The starting design was a 76-residue minibinder with two helices, modelled against a bacterial sigma-70 family RNA polymerase sigma factor.

Target sequence: MNKRELSRWRNYSWGDDGDLAKNQKFLTALQKQAHLKEVICDLNERIKKLEEERQEIVQTIDKFTGLNQRILKMKYVDGLTLESIAVETGYSYSYIKSKHAELIRMIKFTKK

Starting design: DSDDDPDKDYEEVKKKSDKTVKKYEKMLKDLEDDDSIEAEKFKAKARLPIKQAKLDLLKAFLKILEKGKKKKEKSS

Backbone model:
């Protein structure tokens, strides 16, 4: 054993601190990934419940027929303006506006 | 009739909803090519307020239906 090797045995520690730090980083990454998957699953479940509630409301429009149903779906489900609805349906804006006003008036006074 | 037109209330909710949807749809578009699990989390976080905003808008429509019911408090 030469003098150079003796000076090297001095303070060699148990295990390499670099190896321990790599193991902790790996375990932390795995734990973060598992947590992310759990968060994503919870978010998707909440999204699914919101979509189900939305579809229930959309189904209330199915009792209307013809142009009335189209106007309600385009305005309240699709979020279109009355101007865009007129373009899409091929009717004048004035006609669509009048039809929508008649629909809302009819809805508002059905329980009179 | 003492109440404002429920279409006016709906239009206010629609303005808020459109802002929310536009913001988060841009986020989804920016992430559309990223398949990492971190990106998947952010996509789900963005989809939630979009769905909530669209649901709030439909609930504002239901208020139009319910305000028709409430107009009967002047007459029985």
């Amino acid at each position: 054993m030469n003098k150079r090797e003796l000076s090297r045995w001095r303070n060699y520690s148990w295990g390499d601190d670099g190896d321990l730090a790599k193991n902790q980083k790996f375990l932390t990454a795995l734990q973060k990934q598992a947590h992310l998957k759990e968060v994503i699953c919870d978010l998707n479940e909440r999204i699914k419940k919101l979509e189900e509630e939305r579809q229930e409301i959309v189904q209330t429009i199915d009792k209307f027929t013809g142009l009335n149903q189209r106007i309600l779906k385009m305005k309240y489900v699709d979020g279109l303006t009355l101007e865009s609805i007129a373009v899409e349906t091929g009717y004048s804006y004035s006609y669509i506006k009048s039809k929508h006003a008649e629909l809302i008036r009819m809805i508002k006074f059905t329980k009179k | 009739d003492s109440d404002d037109d429920p279409d006016k209330d709906y239009e206010e909710v629609k303005k808020k909803s459109d802002k929310t949807v536009k913001k988060y749809e841009k986020m989804l578009k920016d992430l559309e090519d990223d398949d990492s699990i971190e990106a998947e989390k952010f996509k789900a976080k963005a989809r939630l307020p979009i769905k909530q905003a669209k649901l709030d808008l439909l609930k504002a429509f239901l208020k139009i239906l319910e305000k028709g019911k409430k107009k009967k408090e002047k007459s029985s």

Every structure and every verdict on binding here was computed, not measured.

The binder's second helix lay along a long helical stretch of the target. At one end, binder I37 and K41 rested against target L36 and I40. In the middle, binder A44, L48 and L55 continued the seam, while K51 and K59 formed salt bridges with target E51 and E53, respectively. Farther on, binder L58, F61 and L62 met a hydrophobic patch of target I57, I61, L72, Y76 and V77. From the first helix, binder P6 and Y10 reached target K108 and Y76. Each substitution was made on the working design, meaning the best one so far, and substitutions always refer to binder positions.

The first design carried K71E, reversing the charge of a second-helix lysine that had no steady partner on the target. Predicted affinity showed no real departure from the working design. The glutamate only grazed target K108, probably too lightly for the opposite charges to matter.

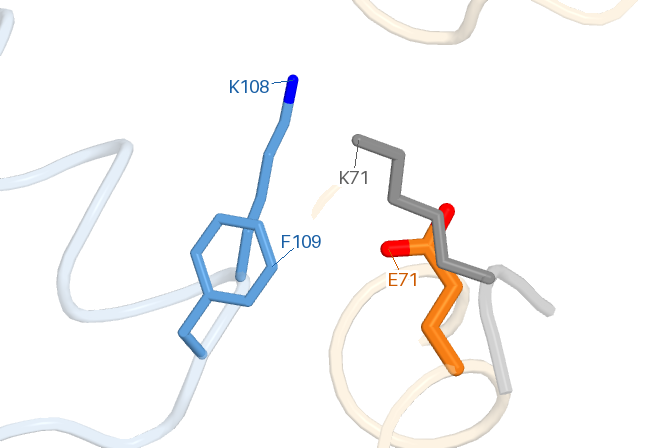
K71E is shown with the old side chain in gray, the new one in orange and target K108 and F109 in blue. Dashes in these pictures mark polar contacts in a single prediction; the text goes by what most predictions agree on, which may be fewer bonds.

K72E made the same reversal next door, where the lysine lay against target K111. If tested, this design would be expected to come out behind the working design. It could not be placed reliably on the target, so the contacts offered no explanation.

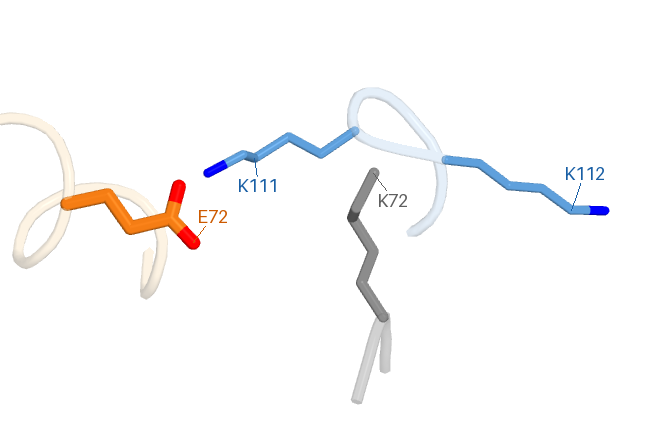
K72E is overlaid on the earlier pose, with target K111 and K112.

R47P put proline into the second helix, replacing an arginine that brushed target I47. With it, the predicted complex was about as tight as before. The binder sat differently, with the proline just reaching target I40. Proline usually strains a helix, so this tie is weak evidence that it was harmless.

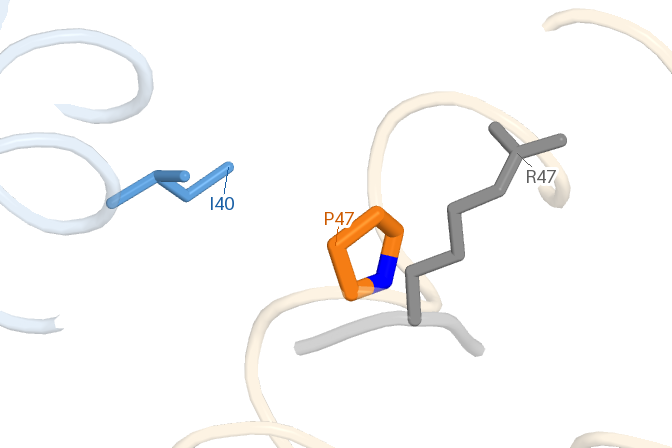
R47P is shown in the new pose, with target I40.

K69Q removed the charge from a second-helix lysine with no consistent target contact. It left the design a weaker binder in the prediction. No dependable pose emerged, and the cause remained unclear.

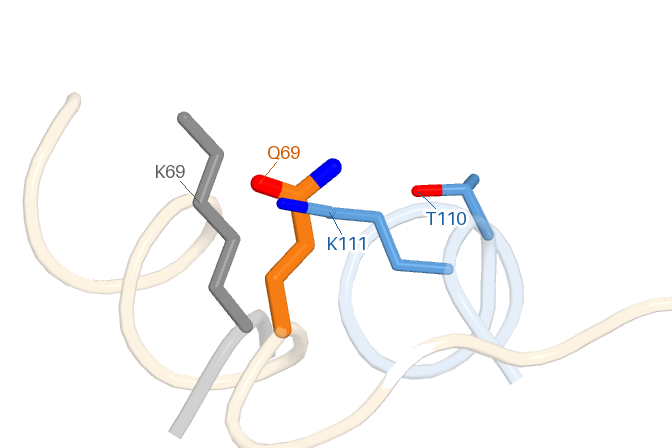
K69Q is overlaid on the earlier pose, with target T110 and K111.

I37V trimmed one carbon from an isoleucine nestled against target L36, K37 and I40. In short, the forecast was for worse binding. The binder's placement became uncertain, perhaps because this end of the second helix needed the full reach of isoleucine.

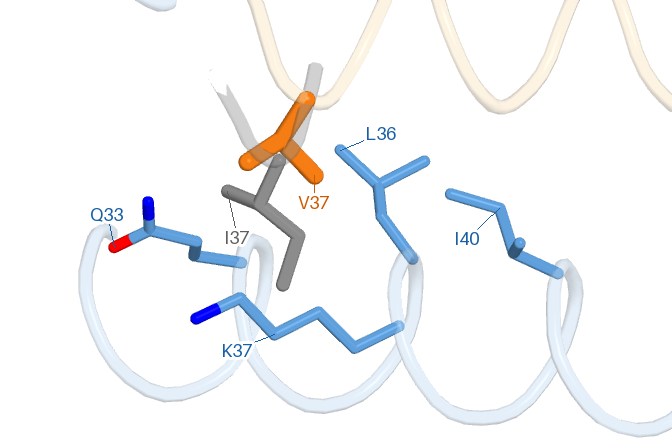
I37V is shown with target Q33, L36, K37 and I40.

D7M exchanged a first-helix aspartate, which had no steady contact, for methionine. Its computed effect was to strengthen binding greatly, and this became the working design. The methionine settled among target Y76, I104, I107 and K108. As the pose shifted, binder P6 gained target I107, binder Y10 hydrogen-bonded to the backbone of target Y76, and binder E38 paired with target K32, although binder L58 lost target I57 and V77. A flexible nonpolar side chain probably suited this largely hydrophobic patch, where burying aspartate's charge would have been costly.

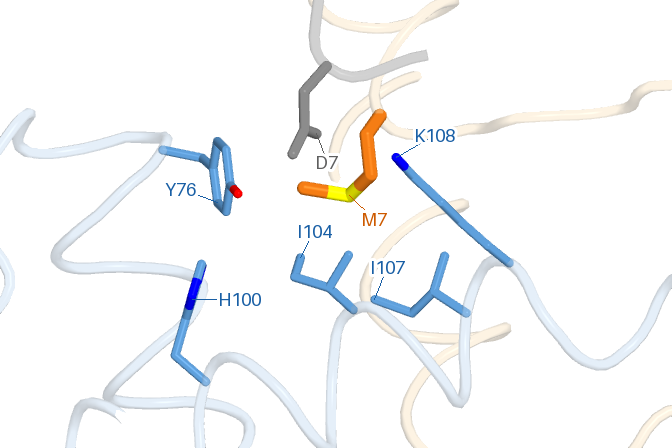
D7M is shown with target Y76, I104, I107 and K108.

With M7 in place, L65G removed a second-helix side chain that now lay against target I61, F64, Q69 and L72. Predicted affinity declined from that of the working design. Glycine only skimmed target I107, the pose moved, and binder M7 lost target Y76 and I107. Emptying a hydrophobic site and loosening the helix could both have contributed.

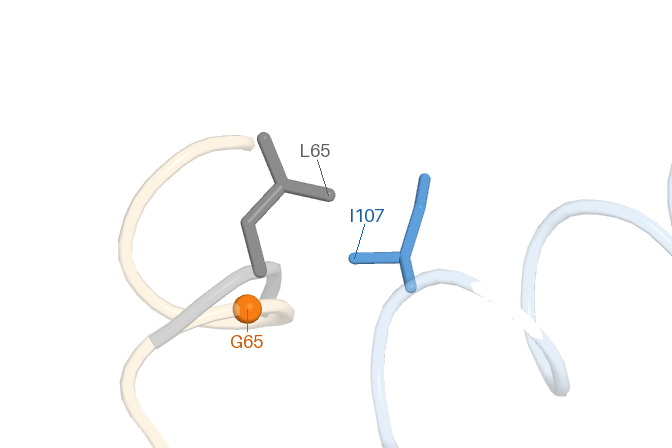
L65G is shown in the new pose, with target I107.

D3M changed a loop residue near the binder's N-terminus, whose backbone had hydrogen-bonded to target K111. The prediction put it level with the working design. This methionine found no lasting partner, which suggested that swapping aspartate for methionine helps only where there is a surface to cover.

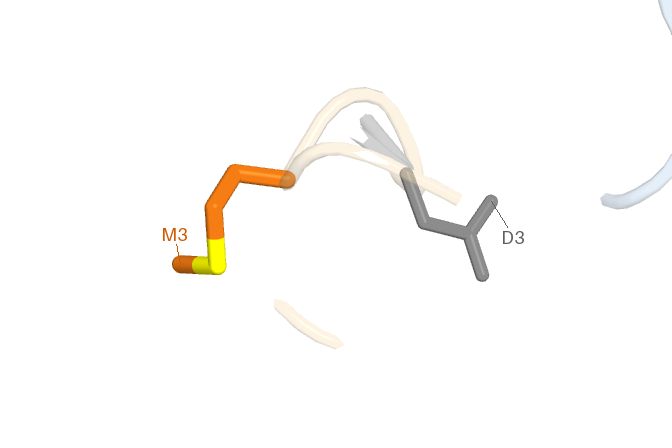
D3M is shown with no target residue close enough to draw.

R47M replaced the arginine at the edge of target I47 with methionine. The modelled complex was essentially no different in strength. The methionine made fuller contact with target I47, and binder E40 leaned onto target I40. Since arginine, proline and methionine all fared alike, this position seemed to contribute little.

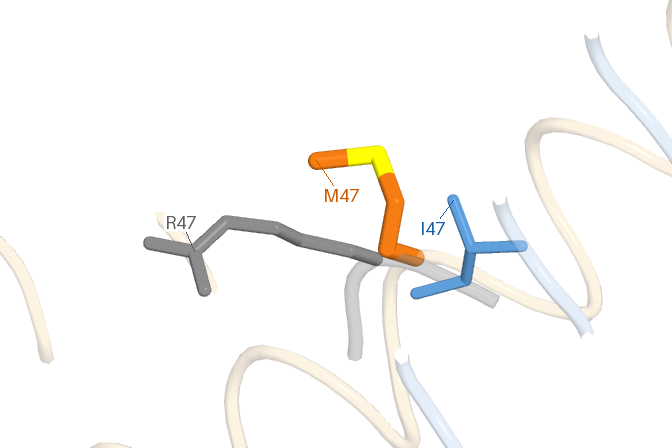
R47M is shown with target I47.

I64W placed tryptophan where a second-helix isoleucine had touched target L72. It left the design a much weaker predicted binder. The ring lay against target Y76 and I107, while binder M7 lost target I104 and I107, and binder P6 also lost target I107. Tryptophan appeared to compete for the surface the first helix was using, so its own contacts came at its neighbours' expense.

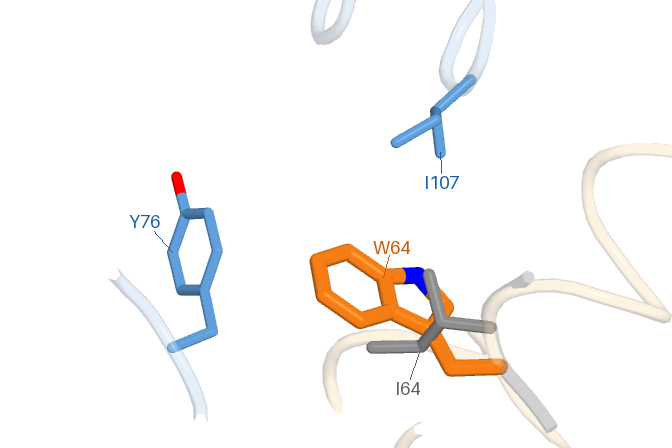
I64W is shown in the new pose, with target Y76 and I107.

A44Q lengthened a small second-helix residue that sat against target L43. The computed verdict was far worse binding. No trustworthy pose was found. The helices probably approached too closely here to accommodate a longer, polar side chain.

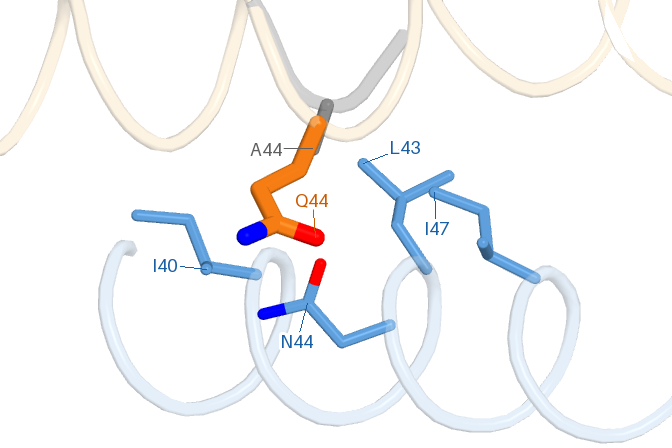
A44Q is overlaid on the earlier pose, with target I40, L43, N44 and I47.

F61Y added a hydroxyl to the ring lying among target I61, L72, K73, Y76 and V77. Its predicted effect was to leave binding about as it was. Tyrosine kept target I61, K73 and V77 but not L72 or Y76. Either aromatic ring apparently filled the site adequately, and phenylalanine stayed.

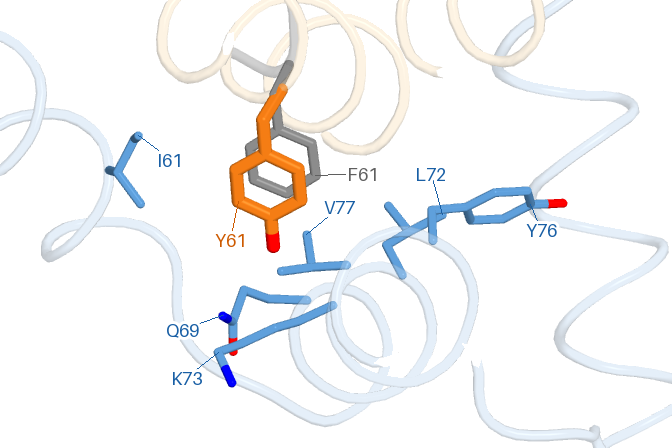
F61Y is shown with target I61, L72, K73, Y76 and V77.

E40W introduced tryptophan at a second-helix glutamate that scarcely reached target I40. Computed affinity fell steeply from that of the working design. The binder had no well-defined placement. The ring may have been too bulky for this edge, or the glutamate may have helped to stabilize the binder itself.

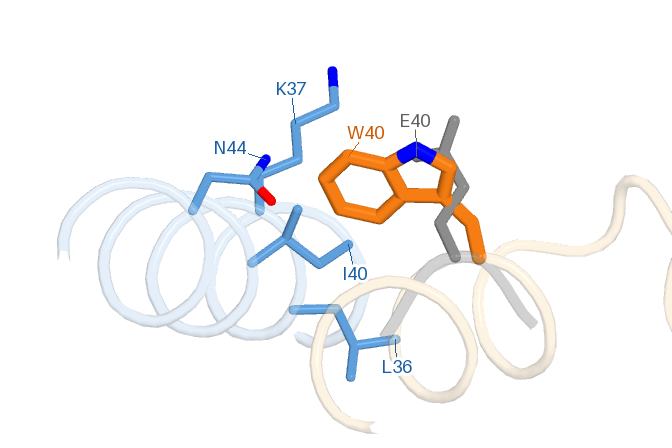
E40W is overlaid on the earlier pose, with target L36, K37, I40 and N44.

K72R kept the positive charge of a lysine that by now only brushed target T110. In a test, it would be expected to tie with the working design. Arginine held no steady contact, so neither basic side chain seemed to do much for the interface.

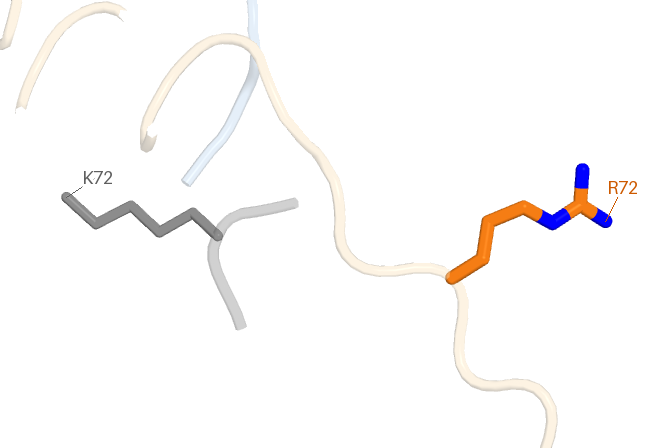
K72R is shown with no target residue near enough to draw.

G68L gave a side chain to a second-helix glycine in faint contact with target M106 and I107. With leucine there, the predicted complex was tighter, and the substitution joined M7 in the working design. Leucine fitted against target L103, M106 and I107. Binder I64 moved from target L72 to I107, and binder K67 and K71 gained hydrogen bonds to the backbone of target I107 and F109, respectively. Leucine probably filled a hydrophobic gap, and it may also have steadied the helix, since it favors that conformation far more than glycine does.

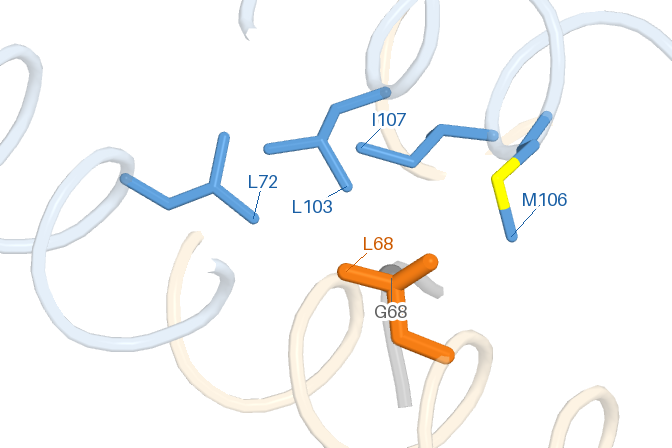
G68L is shown with target L72, L103, M106 and I107.

K71E was then made on this background, where the lysine touched target M106 and hydrogen-bonded to the backbone of target F109. It left the design an equally good binder by prediction. Glutamate made only glancing contact with target M106, F109, T110 and K111. The lysine's hydrogen bond was evidently dispensable, perhaps because water could replace it.

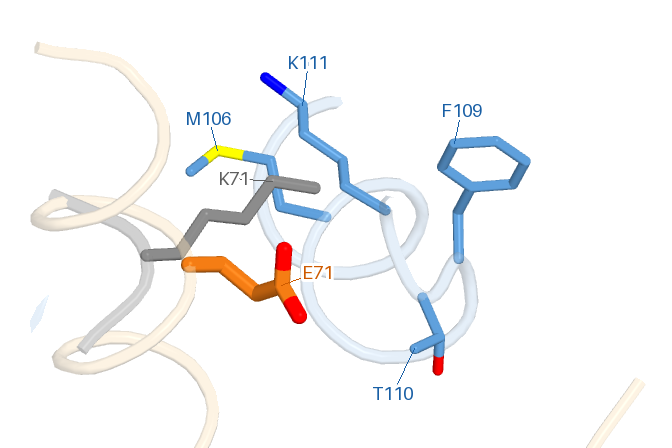
K71E is shown with target M106, F109, T110 and K111.

P6M replaced the proline at the start of the first helix, which rested on target I107. In brief, the prediction was for poorer binding. Methionine kept no regular contact with the target. Proline's rigid ring may have both started the helix and held a compact nonpolar surface in place.

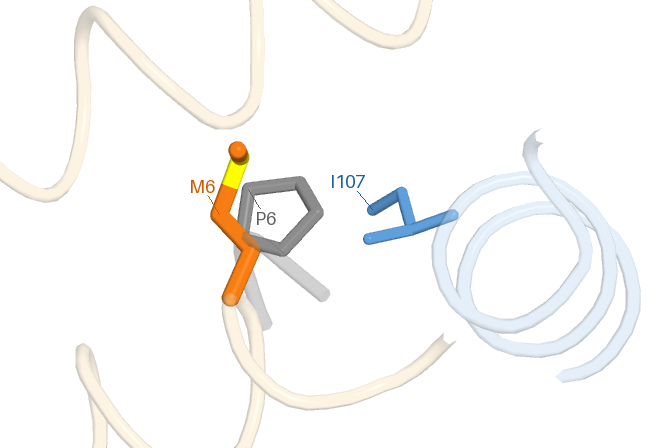
P6M is shown with target I107.

K51T shortened a lysine that lay along target I47 and L50 and formed a salt bridge with target E51. Modelled binding was left much as it had been. Threonine retained only target L50. The salt bridge was probably worth little overall, as is common when charges can also interact with water.

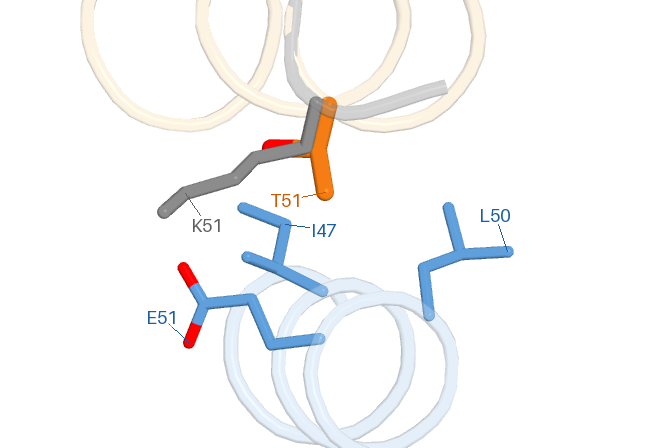
K51T is shown with target I47, L50 and E51.

K72E was made on the working design carrying M7 and L68, in which the lysine had no steady partner. Predicted affinity improved, and the substitution was kept. Glutamate hydrogen-bonded to target N68 and Q69, while binder L68 gained target Q69 and gave up target I107. A carboxylate accepts hydrogen bonds well from such amide-bearing residues. The same substitution had set the starting design back, so the intervening changes had plausibly brought these partners within reach.

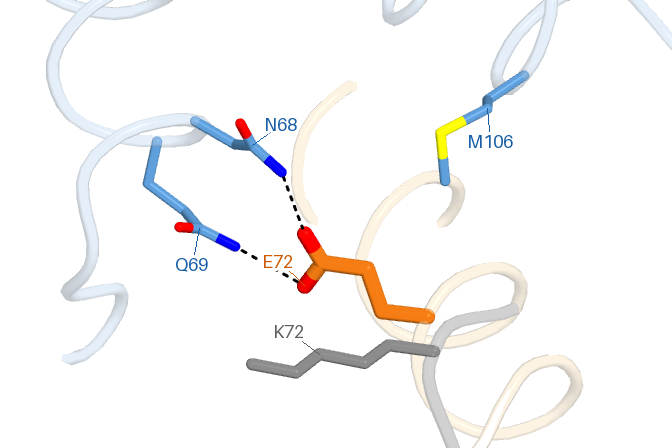
K72E is shown with target N68, Q69 and M106.

The best design overall combined D7M, G68L and K72E. It had a confidently modelled interface and was predicted to bind far better than the start.

Final design: DSDDDPMKDYEEVKKKSDKTVKKYEKMLKDLEDDDSIEAEKFKAKARLPIKQAKLDLLKAFLKILEKLKKKEEKSS

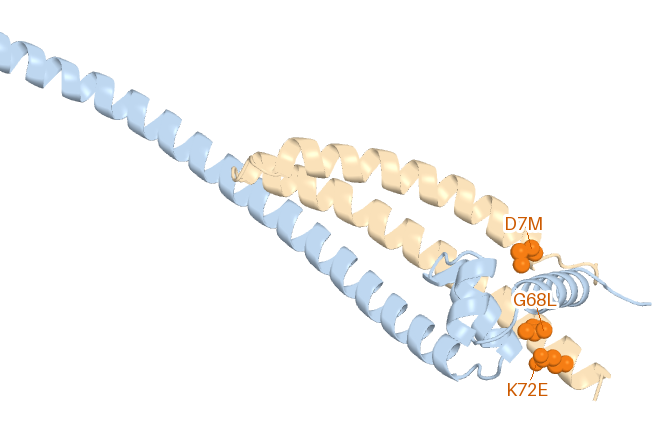
The final complex is shown with the target in pale blue, the binder in pale orange and the side chains changed by D7M, G68L and K72E as orange spheres.

Taken together, the predictions favored a long, mostly hydrophobic helical face, carried by binder I37, A44, L48, L55, L58, F61, L62 and L65 and running from target L36 to the patch around target I61 and L72. Among the residues tried, they preferred isoleucine at binder position 37, a small alanine at 44 and leucine at 65, and they accepted phenylalanine or tyrosine at 61. They also favored covering the target's helix from L103 to K108 with nonpolar side chains, namely binder methionine at 7 and leucine at 68, supported by proline at 6.

Polar preferences depended on the setting. Glutamate at binder position 72, facing target N68 and Q69, was favored only in the design that already had M7 and L68, whereas binder positions 3, 47, 51 and 71 tolerated the changes tried. The predictions argued against tryptophan at binder positions 40 and 64, glutamine at 44 or 69, and glycine at 65. They favored filling open hydrophobic surface without crowding the side chains already seated there.